Engineer: How does a binder grip a helical patch where greasy side chains sit beside hydroxyls and an arginine? The target is the crossover junction endodeoxyribonuclease RuvC, from bacteria.

Target sequence: MPNSRLILGIDPGTALVGWGVVCQQGNKLSLRAVGCIKNTPQMPQSERLLRIYEQTTKILAEYKPDVAAVEKLFFTKNITTGMSVSQARGVILLTLIQSGIKLAEYGPEQVKLSVCGYGRADKKQVQTMVKRLLGLKEIVKPDDAADALATAICHAQSSILDRVKIKKKN

Starting minibinder, 79 residues: QYPGFTPEVAYDLFAARVRSALRDGLSDEERLFIAGVGEGFKLAYYWANPRLKEEDPELARRFDELLAEVKRRVAELAQ

Co-folded model of the target and the binder:
Amino acid sequence: MPNSRLILGIDPGTALVGWGVVCQQGNKLSLRAVGCIKNTPQMPQSERLLRIYEQTTKILAEYKPDVAAVEKLFFTKNITTGMSVSQARGVILLTLIQSGIKLAEYGPEQVKLSVCGYGRADKKQVQTMVKRLLGLKEIVKPDDAADALATAICHAQSSILDRVKIKKKN
Amino acid sequence: QYPGFTPEVAYDLFAARVRSALRDGLSDEERLFIAGVGEGFKLAYYWANPRLKEEDPELARRFDELLAEVKRRVAELAQ
């Protein structure tokens, strides 16, 4: 579609990798797809990572997004959870590089500010605004999928601001 | 379909990122997180390039050594 682009959001959580594809046409945002890669705690880590690799590769091949938006990692004090998330992120980063897809990273306060207008918005406020901005009938579940969409929306709004800033300077 | 980076370019980009992240000023938790990112990246790299050890054993060795260095460094800091 001319004048549109696809933004993939990815949220590599502890048990789930949330993902969502947002279509941007000018100022209009719409949902193209959303889902999760589900991994259980009983699943061996190598199996979880291979599944993330295969599923992410399928998503990238199907939607061919113009950019992938990922939340910047702020390390938690839970070392076990941090290691699991960091390994999944490494797998996802490789798949993006392999597919030639650009990566954009956003801080958690930046995502909240872009989506809700307030950097300390709570999770429920973010989920409500994701629903509203994408014109959805229901709150996106699970939370990891909603978070992935929030990051994609943040990219969409940040790229609009960058274009305006460039024009003002020149 | 446009191809991604070659195996050597992917290594170079990753190695630069890892070496930068091992500089002073990062917490032990941040360094451990980066080691985990490295492990995931390497696994996916071998899944994307299953014949790497046969076709470019030197590059495969460099990946393995880089991750071993990261793990050793993180272990030293955790003491």

Analyst: It has to cover the hydrocarbon without stranding polar groups, which here falls mostly to its second helix. All structures and binding changes we discuss are computed, not measured.

Engineer: With that design as the baseline, is the interaction likely to be reinforced by E29R+V37A?

Analyst: No, likely undermined. On binder helix 2, Glu29 rests against target Phe75, and Val37 against Ser86 and Arg89, with a backbone hydrogen bond to Ser86. The variant cannot be placed reliably. Either the charge reversal or lost packing could be responsible.

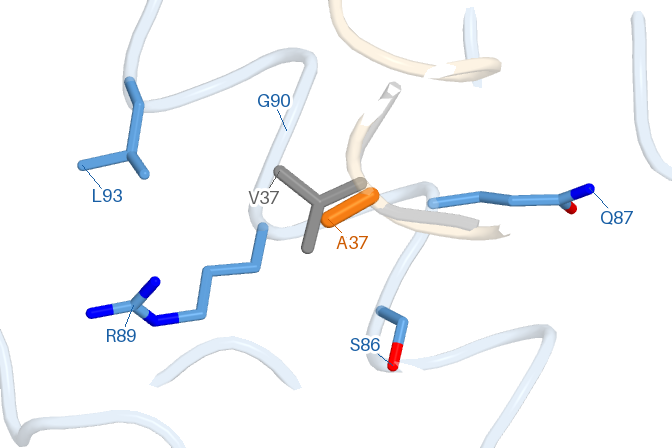
V37A near target Ser86 and Arg89, with the old side chain gray, the new one orange and target residues blue. In every panel, a dashed line is a polar contact in that particular model; the description keeps to bonds found in a majority of the models.

Engineer: Does F33L+G36K confer improved recognition?

Analyst: No, predicted recognition worsens. Binder Phe33 nestles among target Leu73, Gly82, Val85 and Ser86, while Gly36 grazes Met83, Ser86 and Gln87. No clear arrangement emerges afterward. Leucine may cover less than the ring, and lysine may crowd the target helix.

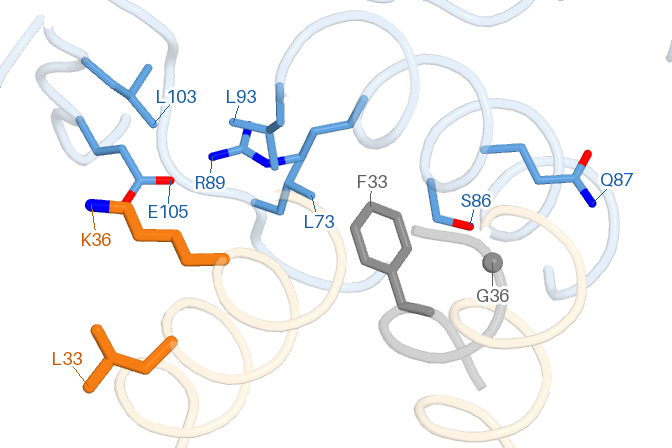
F33L+G36K laid onto the baseline pose, near target Leu73, Ser86 and Gln87.

Engineer: Is binding lower or higher after F41Y?

Analyst: Lower, by prediction. Binder Phe41 lies over target Gly90, Leu93, Leu94 and Ile97. Tyrosine's placement is uncertain, but its added hydroxyl would plausibly lose water in that oily patch without gaining a partner.

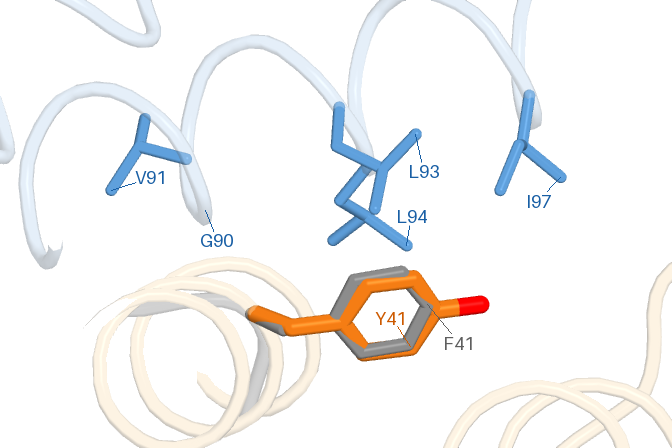
F41Y beside target Gly90, Leu93, Leu94 and Ile97.

Engineer: Predict the direction in which G36A+F41Y shifts affinity.

Analyst: Downward; affinity likely drops. Alanine adds a methyl where the binder skims target Ser86, and the complex is again poorly defined. F41Y is unfavourable alone, so this shows only that alanine doesn't rescue it.

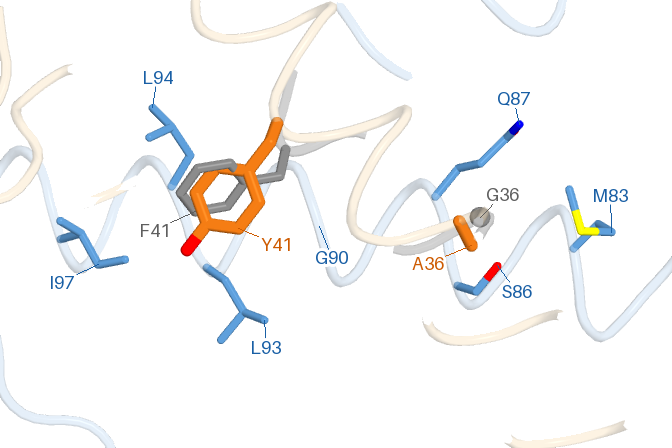
G36A+F41Y laid onto the baseline pose, near target Met83, Ser86 and Leu94.

Engineer: Does R17S+A44V strengthen binding?

Analyst: No, modelled binding gets weaker. Arg17, on binder helix 1, forms a salt bridge with target Glu105 but sits near the like-charged Arg89. Binder Ala44 tucks against target Tyr53, Val91 and Leu94. Valine may be too bulky there, though the new contacts are unresolved and either swap could matter.

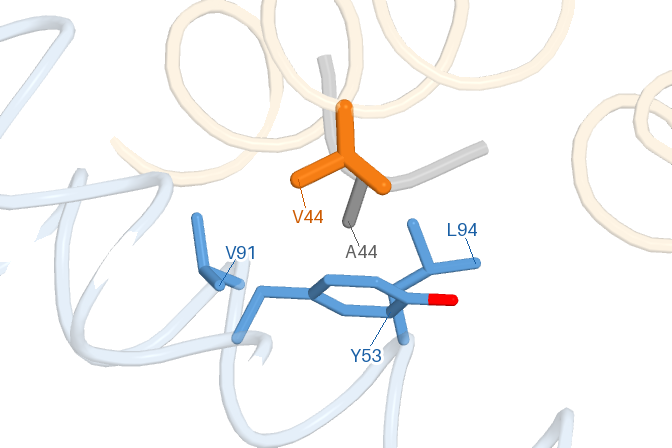
A44V beside target Tyr53, Val91 and Leu94.

Engineer: What's the verdict on F33L+G36L?

Analyst: Unfavourable, with weaker binding expected. There is no dependable structure, but the earlier reasoning fits: the binder loses its ring against target Leu73 and gains bulk near Ser86. The pair fares poorly whether position 36 is charged or oily.

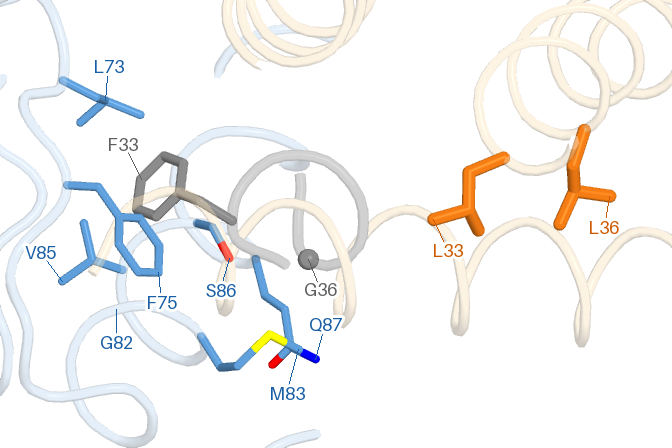
F33L+G36L laid onto the baseline pose, near target Leu73, Met83 and Ser86.

Engineer: Is the interaction likely to be reinforced by A44G?

Analyst: No, likely undermined. The binder loses the methyl touching target Tyr53, Val91 and Leu94, and its position becomes doubtful. Glycine may leave a gap, loosen the helix, or both.

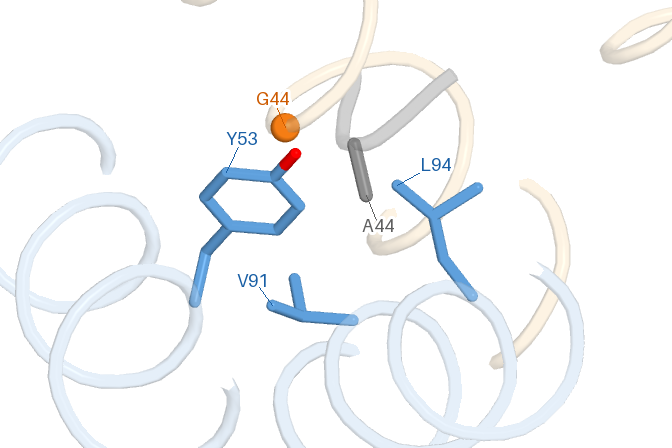
A44G facing target Tyr53, Val91 and Leu94.

Engineer: Does R17V+A44I improve recognition?

Analyst: No, computed recognition worsens. Valine cannot keep the bridge to target Glu105, and isoleucine may overfill alanine's niche. With no trustworthy geometry that remains an inference, but the trials at binder position 44 fit a methyl-sized space.

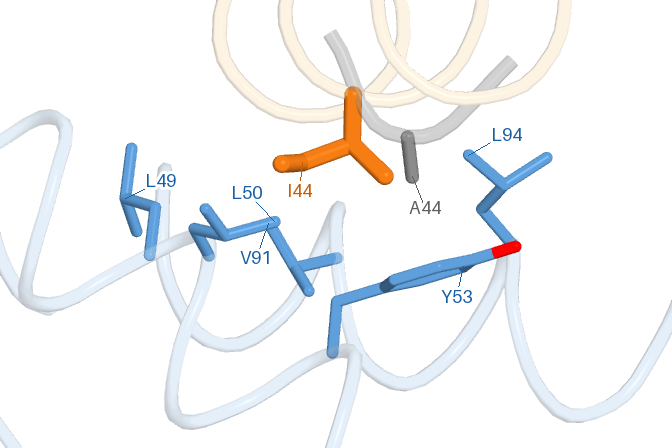
A44I among target Leu49, Tyr53, Val91 and Leu94.

Engineer: Is binding lower or higher after E29F+F33V?

Analyst: Predicted to be lower. The binder gains a ring at the position touching target Phe75 and loses the one against Leu73 and Val85. How it then docks is unclear; valine may be too short to replace Phe33.

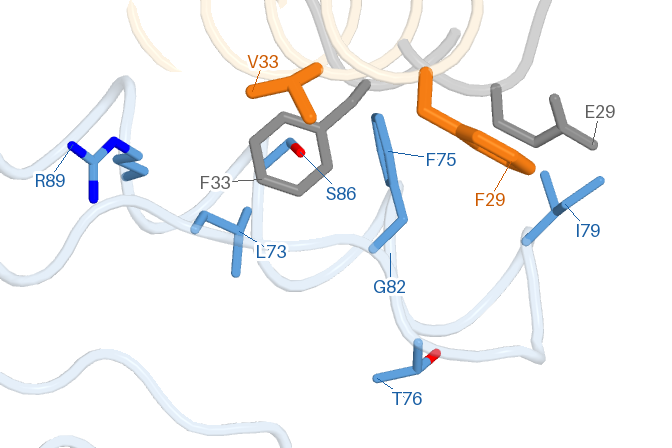
E29F+F33V near target Leu73, Phe75, Ile79 and Ser86.

Engineer: Which way does L13Y+E29Q shift affinity?

Analyst: Upward; affinity likely rises. Leu13, on binder helix 1, has no lasting contact, whereas Tyr13 reaches target Leu93, Ile97 and Leu103 and hydrogen-bonds to Glu105. The binder shifts, position 29 trades target Phe75 for Ile79, and binder Ile34 meets Phe74. Tyrosine's ring and hydroxyl seem suited to that mixed surface, though neither swap is isolated. Both enter the baseline.

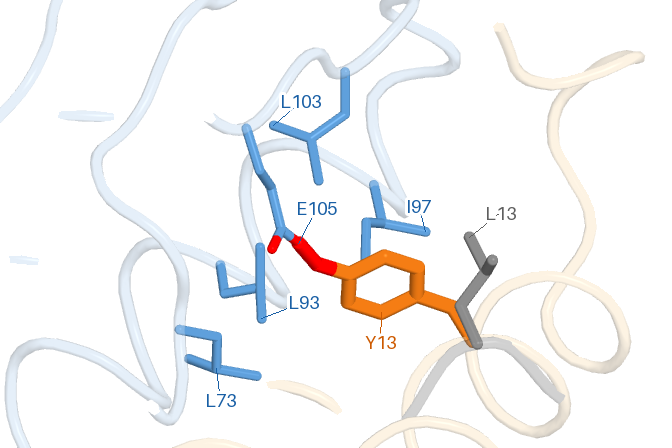
L13Y near target Leu93, Ile97, Leu103 and Glu105, with the old binder laid onto the new pose.

Engineer: Does W47L strengthen binding?

Analyst: No, predicted binding gets far weaker. Trp47, on binder helix 2, spans target Leu49, Leu50, Tyr53 and Val91. The variant finds no convincing fit, probably because leucine cannot cover what the broad indole does.

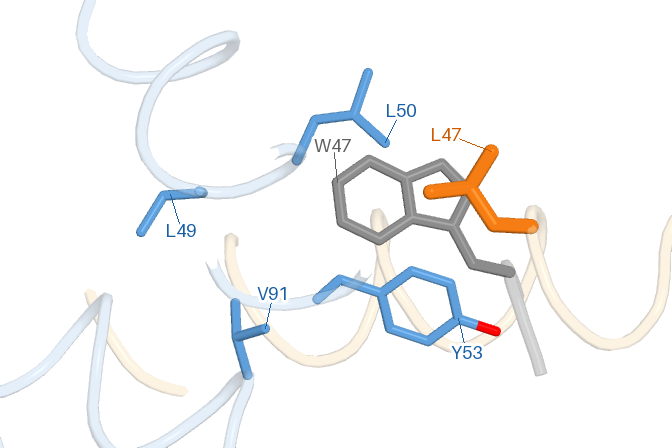
W47L beside target Leu49, Leu50, Tyr53 and Val91.

Engineer: What's the verdict on A44S+W47F?

Analyst: Strongly unfavourable, with much weaker binding expected. Serine brings a hydroxyl where alanine meets target Val91 and Leu94, and phenylalanine offers tryptophan's patch a smaller ring. Either could hurt, and the resulting contacts can't be assigned.

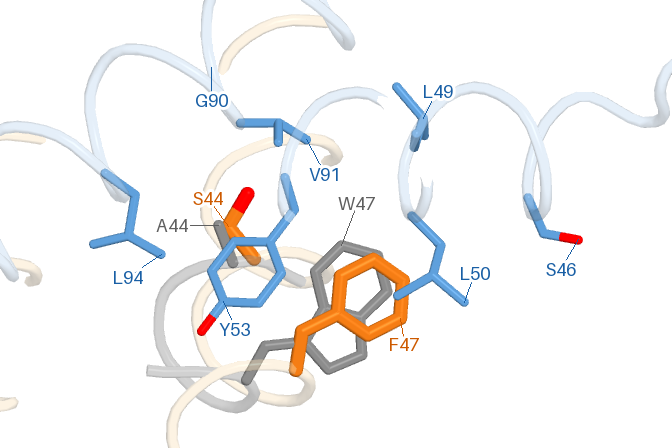
A44S+W47F near target Leu49, Tyr53, Val91 and Leu94.

Engineer: Is the interaction likely to be reinforced by Y45F?

Analyst: Yes, likely greatly reinforced. Both rings lean from binder helix 2 onto target Leu94, so the contacts don't explain the gain. Perhaps dropping the hydroxyl makes burial cheaper. Phe45 joins the baseline.

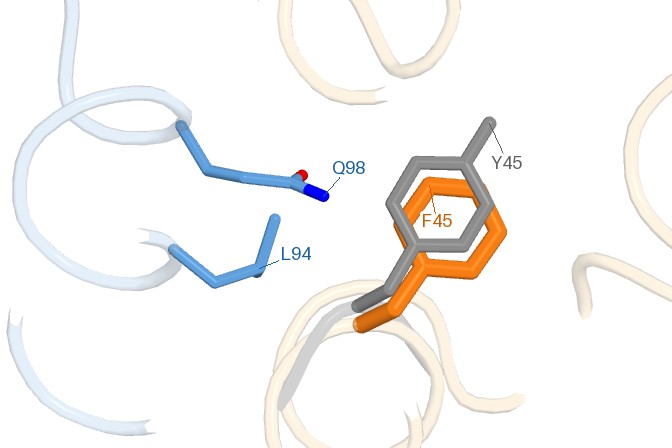
Y45F beside target Leu94 and Gln98.

Engineer: Does R17I+V37E confer improved recognition?

Analyst: Yes, predicted recognition improves greatly. In the baseline, binder Val37 touches target Leu73, Phe74 and Ser86; Glu37 keeps Ser86 and forms a salt bridge with Arg89. Binder Ile17 holds no stable contact, giving up arginine's packing against target Phe74 and its bridge to Glu105. Pairing Arg89 while removing a nearby positive charge plausibly helps, but the swaps' shares can't be separated.

The binder also moves. Its Tyr2 gains a backbone hydrogen bond with target Gln98, its Phe5 meets Ile97 and its Phe33 meets Gly82, while its Tyr13 loses the bond to Glu105 and its Ala48 leaves Tyr53. Both swaps are kept.

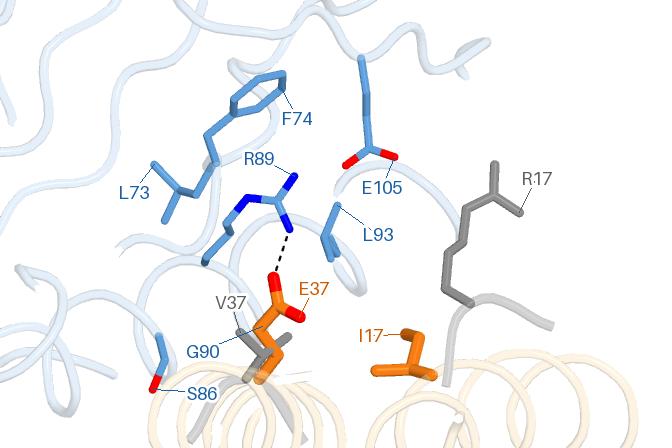
R17I+V37E near target Phe74, Ser86, Arg89 and Glu105.

Engineer: Is binding lower or higher after K42L+L59F?

Analyst: Neither; it is predicted to be essentially the same. These positions, on binder helices 2 and 3, make no persistent target contact before or after, which probably explains it. The baseline stays.

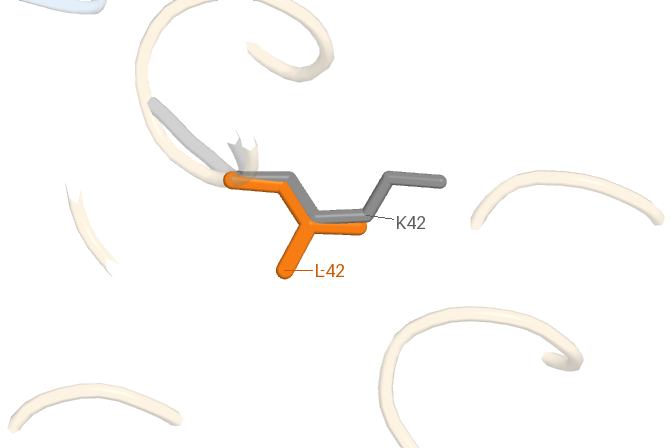
K42L, with no target residue close enough to be drawn.

Engineer: Which design comes out best?

Analyst: The one carrying L13Y+R17I+E29Q+V37E+Y45F. It has a confidently modelled interface and is predicted to bind far better than the start.

Final sequence: QYPGFTPEVAYDYFAAIVRSALRDGLSDQERLFIAGEGEGFKLAFYWANPRLKEEDPELARRFDELLAEVKRRVAELAQ

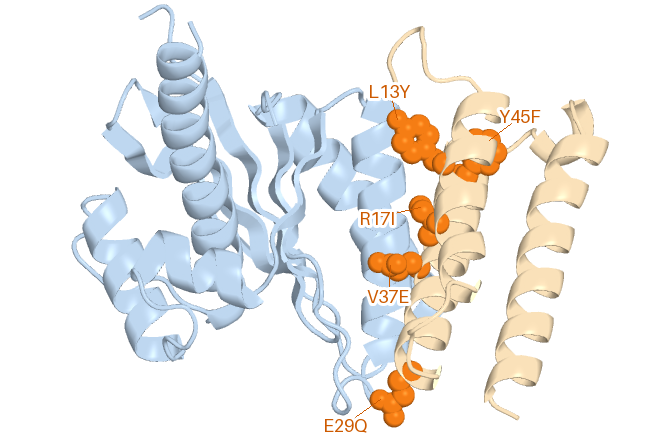
The whole final complex, target pale blue and binder pale orange, with side chains that differ from the start as orange spheres.

Engineer: What does this target want from a binder?

Analyst: The predictions favour an aromatic face on binder helix 2: Phe33 against target Leu73 and Val85, Phe41 over Gly90 and Leu93, Phe45 on Leu94, and Trp47 across Leu49, Leu50 and Tyr53. Between the rings, they favour alanine at 44 and, judging from paired swaps, glycine at 36 and an acid at 37 facing target Arg89. Binder Tyr2, Phe5 and Tyr13 extend the contact around target Ile97 and Gln98.

They argue against hydroxyls on the rings at 41 and 45, a smaller side chain at 47 and glycine at 44. Less certainly, they discourage shrinking 33 or adding bulk at 36 or 44.